The target is an ABC transporter ATPase from a Gemmatimonadota bacterium.

Target sequence: MPMVPFESLPDESRLWVFAVERTLEGGDQETFLGFVDQFLETWAAHGVPLICGRDFRRGRFLLVAVDEASVPPSGCSIDAMVGVLKDQERRLGMQILDNTPVWFVAAGEVQRTSRPEFSRLAEEGAVGPETVVFDNTVTRLKDARTGRWEGPARRSWHQRVFFKHSGAAQDGTSHP

Starting minibinder sequence: GEEELLRLVLEYIYFGNEAEDRIQELMEEDDELADRIIELILDLNADFRQYVSEAEAAAEAAQ

The predicted pose of the binder on its target:
């Protein structure tokens, strides 16, 4: 069986993070994840089942992971995953594969904005190096487990792009 | 040069683990390079729909 519990996957698993444009809850979330799970149950590289799993966090972030030390995904495997997500974009009428937004927490809620608008918020002091952000460019499951995906902006690329000269200490070499 | 950096960043984005240490090392050594690496990461992740073909080409070129 290719799908395994997400928590059982090794830290070095390959990770992709996709953000749904609008929050999914209840039945819509169940339906979306049902389609994702249907795909993952048959997901393979060169006919060999991938050892994979997924998680869905804050009603917005689909995390898909593969134990690539077992069976590495192929280009065709990745194309198939993208194809399923394109189908979901059409079904739901929203973006899932657009990674241009900046995702962060304000007032306890996940927010989505553009880079220019996030920069304006930073200039106003409405966001700062301690603002929780989501670095959807991370590539390893351990990133989601150690605060490199979800965490303070100063520990991500956001520090260099938005806060490099804000008087923040030279405490953080940003990780991509 | 720039071609080598692009190749490394694509390897990081699509294949992950082997390129991460090298990218971290480069970013710690040179601020202008770190800014360029982040720009490439953000640009190449902007629309995931087309990246598989680019990553495969970059991986072949790195061999």
């Amino acid at each position: 069986m290719p799908m395994v519990p997400f928590e059982s996957l090794p830290d070095e698993s390959r990770l992709w993070v996709f953000a749904v444009e609008r929050t999914l809850e209840g039945g819509d979330q169940e339906t979306f994840l049902g389609f994702v799970d249907q795909f993952l149950e048959t997901w393979a590289a060169h006919g060999v089942p991938l050892i994979c799993g997924r998680d869905f966090r804050r009603g917005r972030f689909l995390l898909v992971a593969v134990d690539e030390a077992s069976v590495p995904p192929s280009g065709c495997s990745i194309d198939a995953m993208v194809g399923v997500l394109k189908d979901q974009e059409r079904r739901l009428g929203m973006q899932i594969l657009d990674n241009t937004p900046v995702w962060f927490v304000a007032a306890g809620e996940v927010q989505r904005t553009s880079r220019p608008e996030f920069s304006r918020l930073a200039e106003e002091g409405a966001v700062g190096p301690e603002t929780v952000v989501f670095d959807n460019t991370v590539t390893r499951l351990k990133d989601a487990r150690t605060g490199r995906w979800e965490g303070p902006a100063r520990r991500s690329w956001h520090q260099r792009v938005f806060f490099k000269h804000s008087g923040a200490a030279q405490d953080g070499t940003s990780h991509p | 040069g720039e071609e080598e950096l692009l190749r490394l960043v694509l390897e990081y984005i699509y294949f992950g683990n082997e390129a991460e240490d090298r990218i971290q090392e480069l970013m710690e050594e040179d601020d202008e390079l770190a800014d360029r690496i982040i720009e490439l990461i953000l640009d190449l992740n902007a629309d995931f729909r087309q990246y598989v073909s680019e990553a495969e080409a970059a991986a072949e070129a790195a061999q």

The structures and binding effects described here were all computed, not measured.

The first binder mutant, Ala34Tyr/Leu42Asn/Asp47Val, was predicted to bind far more weakly than the starting design, which remained the incumbent. Leu42, on the binder's third helix, had rested against the target's Arg115 and Trp157, whereas Ala34 and Asp47 had only grazed the target. The mutant could not be placed reliably, so its contacts were unknown, but polar asparagine was probably a poor partner for the tryptophan ring.

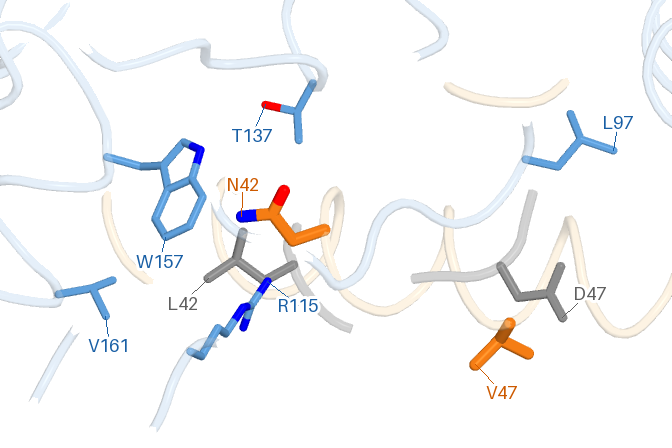
Leu42Asn and Asp47Val with target Leu97, Arg115 and Trp157, showing old side chains in gray, new ones in orange and target residues in blue. Dashes in these pictures mark polar contacts in a single prediction; the text goes by what most predictions agree on, which may be fewer bonds.

Ile13Glu/Leu42Met/Asp47Phe was expected to reduce affinity sharply. The binder's Ile13 had hydrogen-bonded through its backbone to target Arg14. Glutamate could in principle keep that bond, but its charge may have disturbed the first helix, while flexible methionine may have fitted target Trp157 less snugly. No dependable model emerged to distinguish these possibilities.

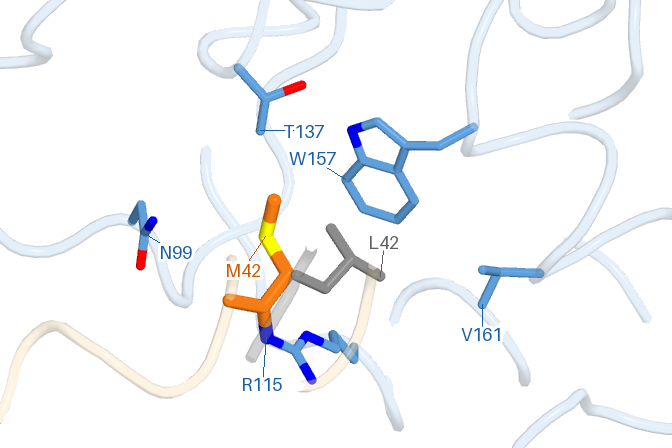
Leu42Met with target Arg115, Trp157 and Val161.

Glu20Leu/Ile23Tyr was predicted to destabilize the complex. On the binder's second helix, Glu20 had formed a salt bridge with target Arg140, and Ile23 had touched target Pro176. The new arrangement was uncertain, but leucine could not supply the charge, and tyrosine may have been too bulky.

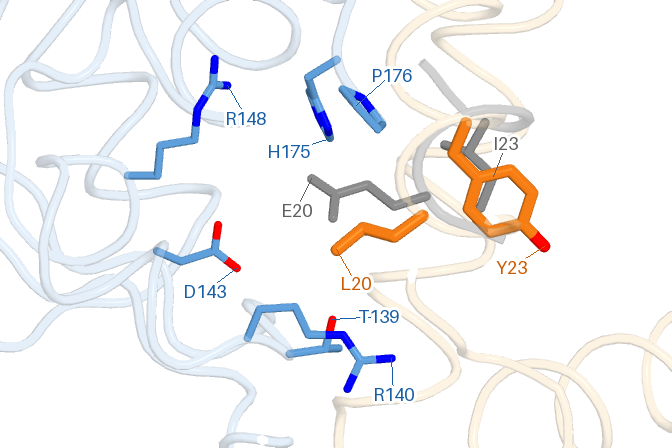
Glu20Leu and Ile23Tyr with target Arg140, His175 and Pro176.

For Gly16Glu/Leu42Met/Phe48Val, the prediction was much weaker binding, with no well-defined complex. The binder's loop residue Phe48 had nestled against target Trp16, Phe18 and Val82. Valine, though hydrophobic, probably could not cover this patch as a ring did. Replacing the flexible loop glycine or changing Leu42 could also have contributed.

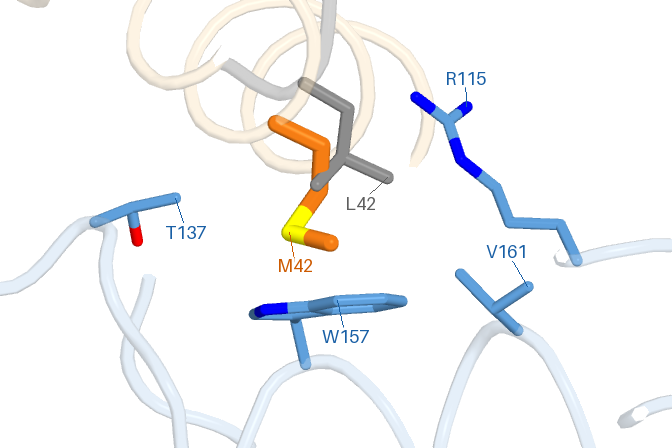
Leu42Met, overlaid on the incumbent's pose, with target Arg115 and Trp157.

Tyr12Thr/Asp35Gly was predicted to destabilize the complex severely. The binder's Tyr12 had lain against target Thr139 and Pro176, and its Asp35 had formed salt bridges with target Arg160 and Lys164. The mutant, whose position was unresolved, lacked both the ring and the charge, and glycine may also have loosened the third helix.

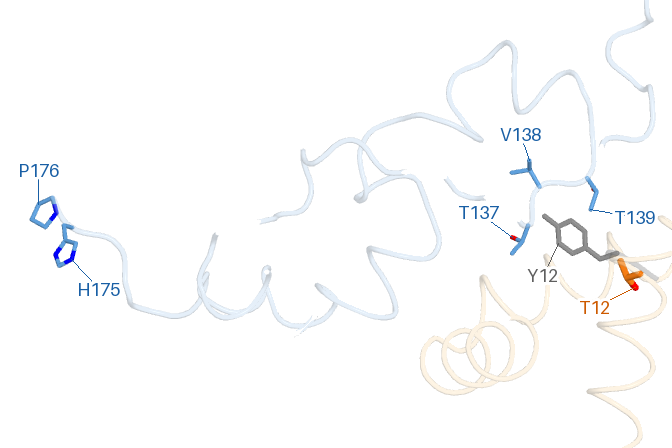
Tyr12Thr with target Thr139 and Pro176.

A large reduction in affinity was expected from Met27Arg/Asn45Glu/Phe48Asp. The binder's Met27 had contacted target Pro176, and its Asn45 had made a backbone hydrogen bond to target Asn99. With no trustworthy structure, the cause could only be inferred, but aspartate at 48 was a strong suspect, since burying a charge against target Trp16 and Phe18 would mean stripping away its water.

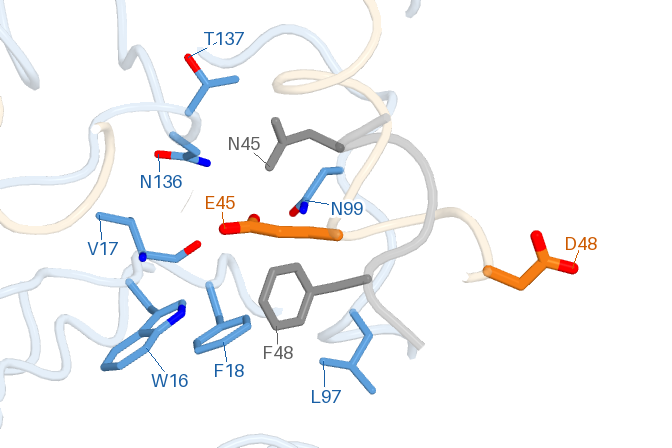
Phe48Asp and Asn45Glu, overlaid on the incumbent's pose, with target Trp16, Phe18 and Asn99.

Glu28Asp/Asp35His/Arg49Lys was predicted to bind much more weakly and found no clear position on the target. The binder's Glu28 had made no lasting contact, and lysine preserved the charge that Arg49 had offered target Glu89. Histidine, being mostly neutral, was the least conservative substitution and probably forfeited the attraction to target Arg160 and Lys164.

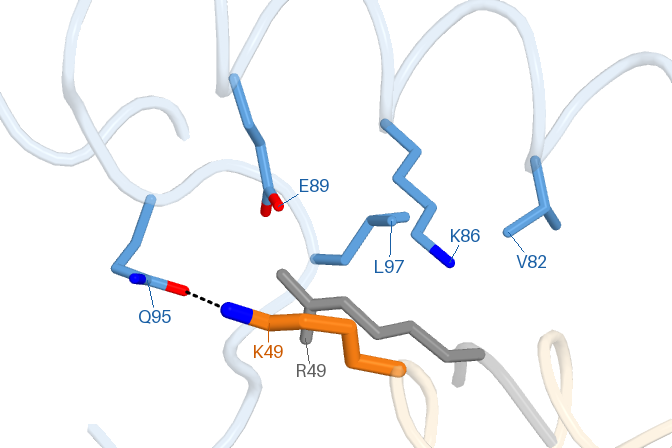
Arg49Lys with target Lys86, Glu89 and Leu97.

Phe15Trp/Met27Trp/Asp35Glu was expected to reduce affinity. The binder's Phe15 had only skimmed target Arg14 and Glu68, while its Met27 had met target Pro176. The large tryptophans may have been hard to accommodate, and glutamate kept the charge at 35 but extended its reach. The modelled complex was too uncertain to show which mattered.

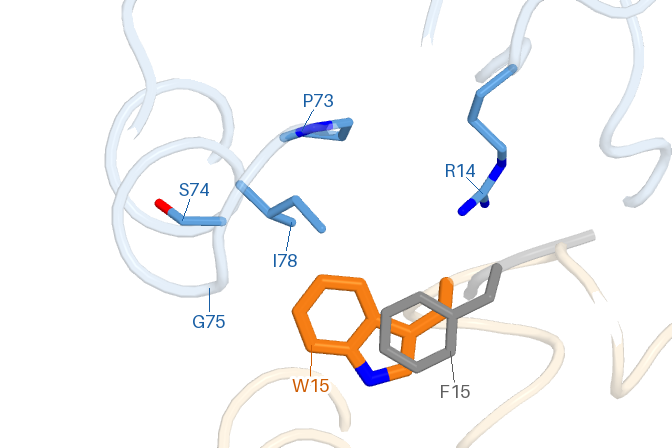
Phe15Trp with target Arg14, Gly75 and Ile78.

Met27Ile/Val52Leu was predicted to bind more tightly and replaced the starting design as the incumbent. On the binder's fourth helix, Val52 had touched target Ile78, and the longer leucine reached target Asp79 too, plausibly filling the space better. Ile27 made no persistent contact, and binder residues 12, 23 and 41 also stopped leaning on target Pro176. Meanwhile, binder Glu20 gained a hydrogen bond to target Thr139, and binder Asp43 a salt bridge to target Arg115. Neither substitution could be credited alone.

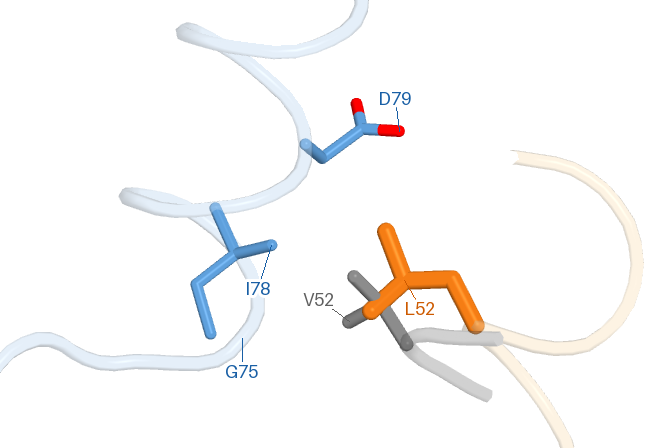
Val52Leu with target Gly75, Ile78 and Asp79.

On this new background, Tyr12Gln/Gly16Leu/Asp35Tyr was predicted to destabilize the complex greatly, leaving no reliable geometry. It removed the binder's ring beside target Thr139, its loop glycine near target Arg14, and an acid facing target Arg160 and Lys164. The result echoed the earlier losses of charge at 35, though again other substitutions came along.

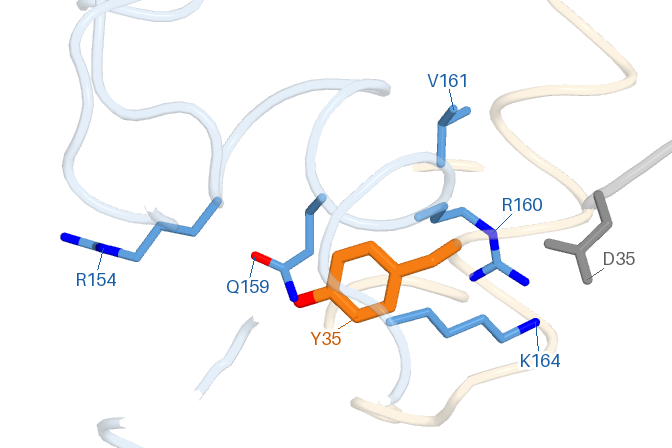
Asp35Tyr, overlaid on the incumbent's pose, with target Arg160 and Lys164.

With Tyr12Thr/Ile41His/Asn45Tyr, affinity was expected to fall steeply. The binder's Ile41 had sat against target Thr137, and its Asn45 had hydrogen-bonded to target Asn99. New contacts could not be assigned, but rings at 41 and 45 may have crowded these target loop residues, while threonine at 12 offered less surface to target Thr139.

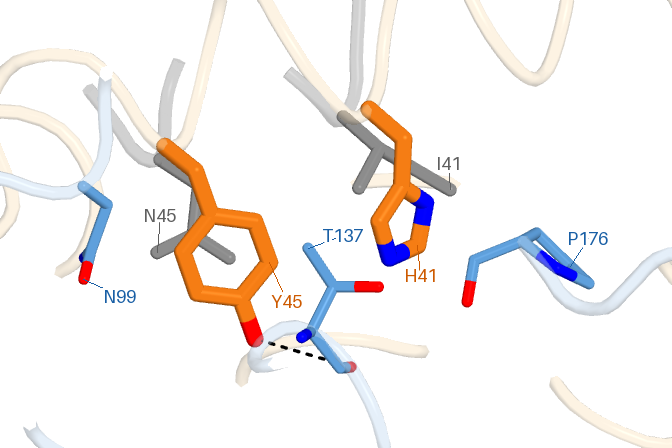
Asn45Tyr and Ile41His with target Asn99, Thr137 and Pro176.

Ile38Arg/Ile41Met/Leu42Lys was predicted to bind far more weakly and yielded no convincing complex. Binder residues Ile38, Ile41 and Leu42 had presented a nonpolar face to target Arg115, Thr137, Trp157 and Arg160. Hydrocarbon side chains can lie comfortably along an arginine, whereas the new positive charges were probably repelled.

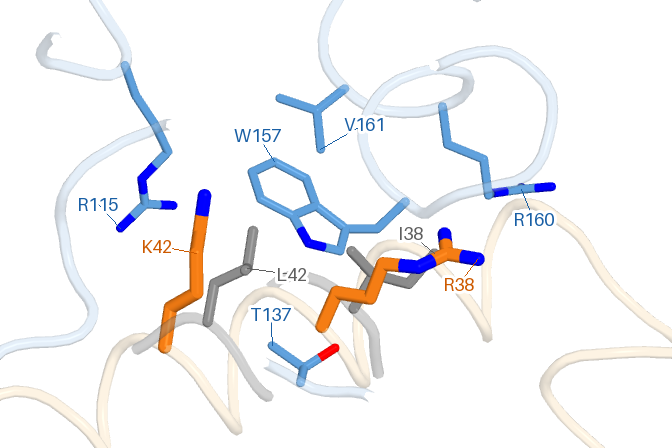
Leu42Lys and Ile38Arg, overlaid on the incumbent's pose, with target Arg115, Trp157 and Arg160.

Leu6Arg/Gln24Glu/Asp31Glu was expected to enhance affinity, and all three substitutions passed into the incumbent. Binder positions 6 and 24 had no sustained target contact before or after. Glu31 kept the aspartate's backbone hydrogen bond and salt bridge to target Arg160 but lost the bridge to target Lys164. Elsewhere, binder Tyr12, Ile23 and Ile27 settled against target Pro176. A subtle repositioning may have helped, but contacts at the substituted sites did not explain the gain.

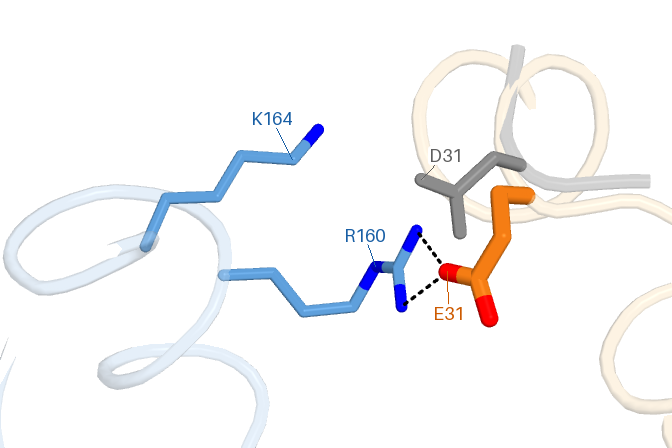
Asp31Glu with target Arg160 and Lys164.

Weaker binding was predicted for Ile13Val/Phe15Tyr. Valine preserved the backbone hydrogen bond to target Arg14. In the incumbent, Phe15 lay against target Gly75 and Ile78, but tyrosine retained only Ile78, perhaps because its hydroxyl suited that nonpolar spot poorly. Binder Glu20 also lost its hydrogen bond to target Thr139. New contacts from binder Tyr14 to target Arg14 and from binder Asn45 to target Thr137 apparently did not compensate.

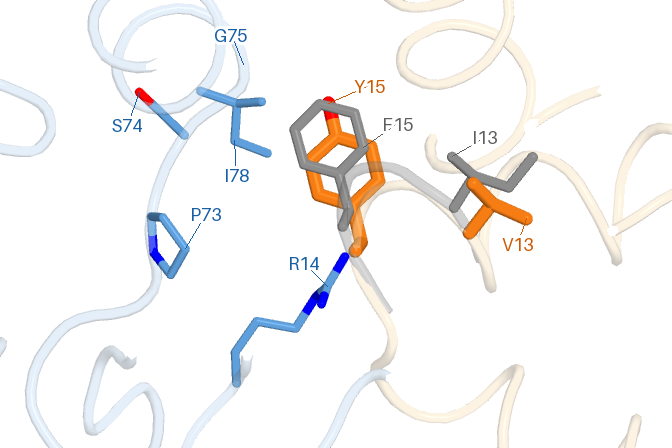
Phe15Tyr and Ile13Val with target Arg14, Gly75 and Ile78.

Phe15Tyr/Glu28Ser/Ile37Glu was predicted to destabilize the complex strongly, and its binding mode was unclear. Tyrosine again altered the ring facing target Gly75 and Ile78. The binder's Glu28 had no stable target partner and its Ile37 had merely brushed target Pro176, so any further harm may have come through the binder's own fold.

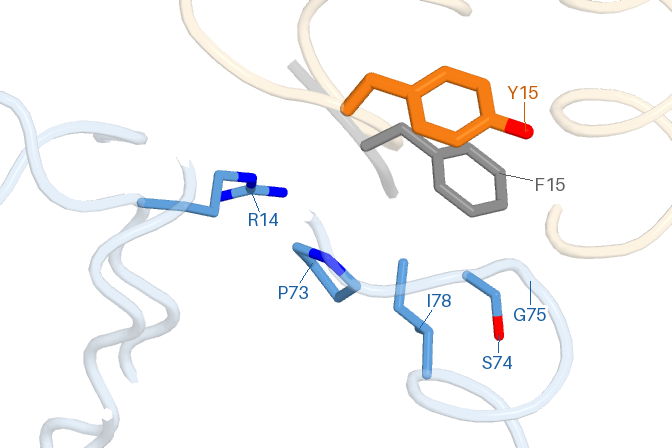
Phe15Tyr with target Ser74, Gly75 and Ile78.

Tyr12Phe/Arg49Ala/Glu56Lys was predicted to stabilize the complex and became the incumbent. The binder's Glu56 had sat near the like-charged target Asp79; lysine formed a salt bridge there and stayed in contact with target Gly75. Alanine at 49 gave up the arginine's salt bridge to target Glu89 and most of its packing, but also removed a positive charge beside target Lys86. Phe12 kept the backbone bond to target Arg14 and the contact with target Thr139, while it and binder Ile23 and Ile41 let go of target Pro176. Better charge matching was a plausible explanation, although no substitution was isolated.

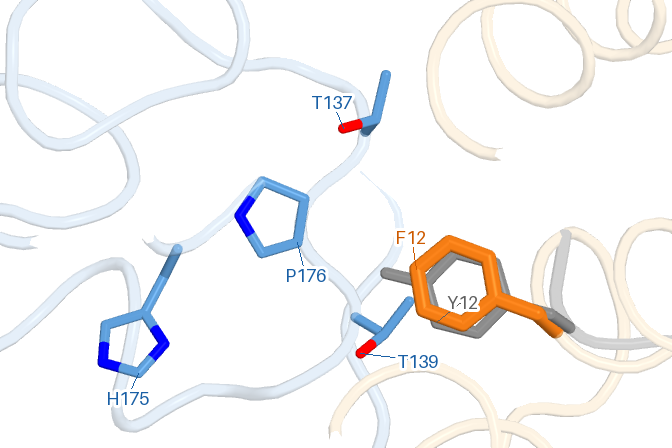
Tyr12Phe with target Thr139 and Pro176.

Ile13Val/Phe15Tyr/Gln50Asn was expected to reduce affinity greatly. Binder position 50 had no regular target contact in either form, Val13 kept its backbone bond to target Arg14, and Tyr15 gained one while still touching target Gly75 and Ile78. Elsewhere, binder Phe12 lost its bond to target Arg14 as binder Tyr14 acquired one, and binder Asn45 traded a hydrogen bond to target Asn99 for contact with target Thr137. These modest exchanges did not account for so large a decline.

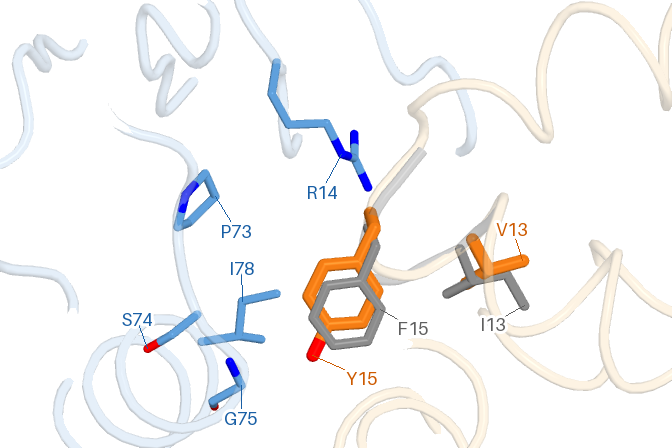
Phe15Tyr and Ile13Val with target Arg14, Gly75 and Ile78.

The best design overall carried Leu6Arg/Tyr12Phe/Gln24Glu/Met27Ile/Asp31Glu/Arg49Ala/Val52Leu/Glu56Lys. It was predicted to bind far more tightly than the starting design, through a confidently modelled interface.

Final sequence: GEEELRRLVLEFIYFGNEAEDRIEELIEEDEELADRIIELILDLNADFAQYLSEAKAAAEAAQ

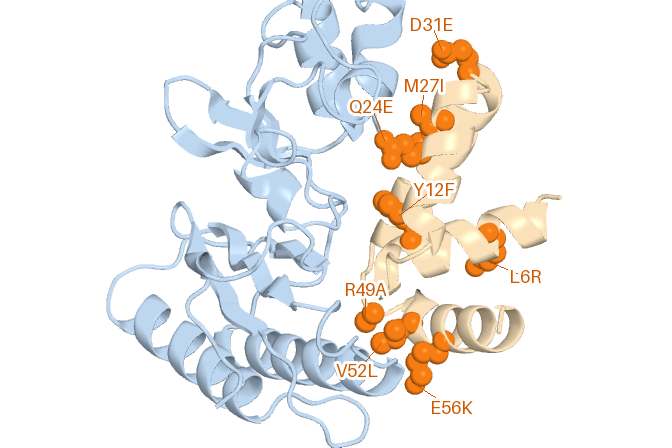
The final complex, with the target pale blue, the binder pale orange and side chains that differ from the start as orange spheres.

For this target, the predictions favor hydrophobic anchors supported by matched charges, with the caution that every substitution was tested alongside others. The binder's anchors are Phe48 against target Trp16, Phe18, Val82 and Leu97, and aliphatic side chains at 38, 41 and 42 against target Arg115, Thr137, Trp157 and Arg160. Also favored are an aromatic ring at 12 beside target Thr139, and Phe15 and Leu52 beside target Ile78. Backbone hydrogen bonds tie binder positions 12 and 13 to target Arg14, and 45 and 46 to target Asn99.

The preferred binder charges are an acid at 20 for target Arg14 and Arg140, acids at 31 and 35 for the target's Arg160 and Lys164 patch, and lysine at 56 for target Asp79, with a small neutral residue acceptable at 49. Contact with target Pro176 appears dispensable. The predictions argue against shrinking or charging binder position 48, removing the acid at 20 or 35, placing positive charges at 38 and 42, crowding 41 and 45 with rings, or putting tyrosine at 15.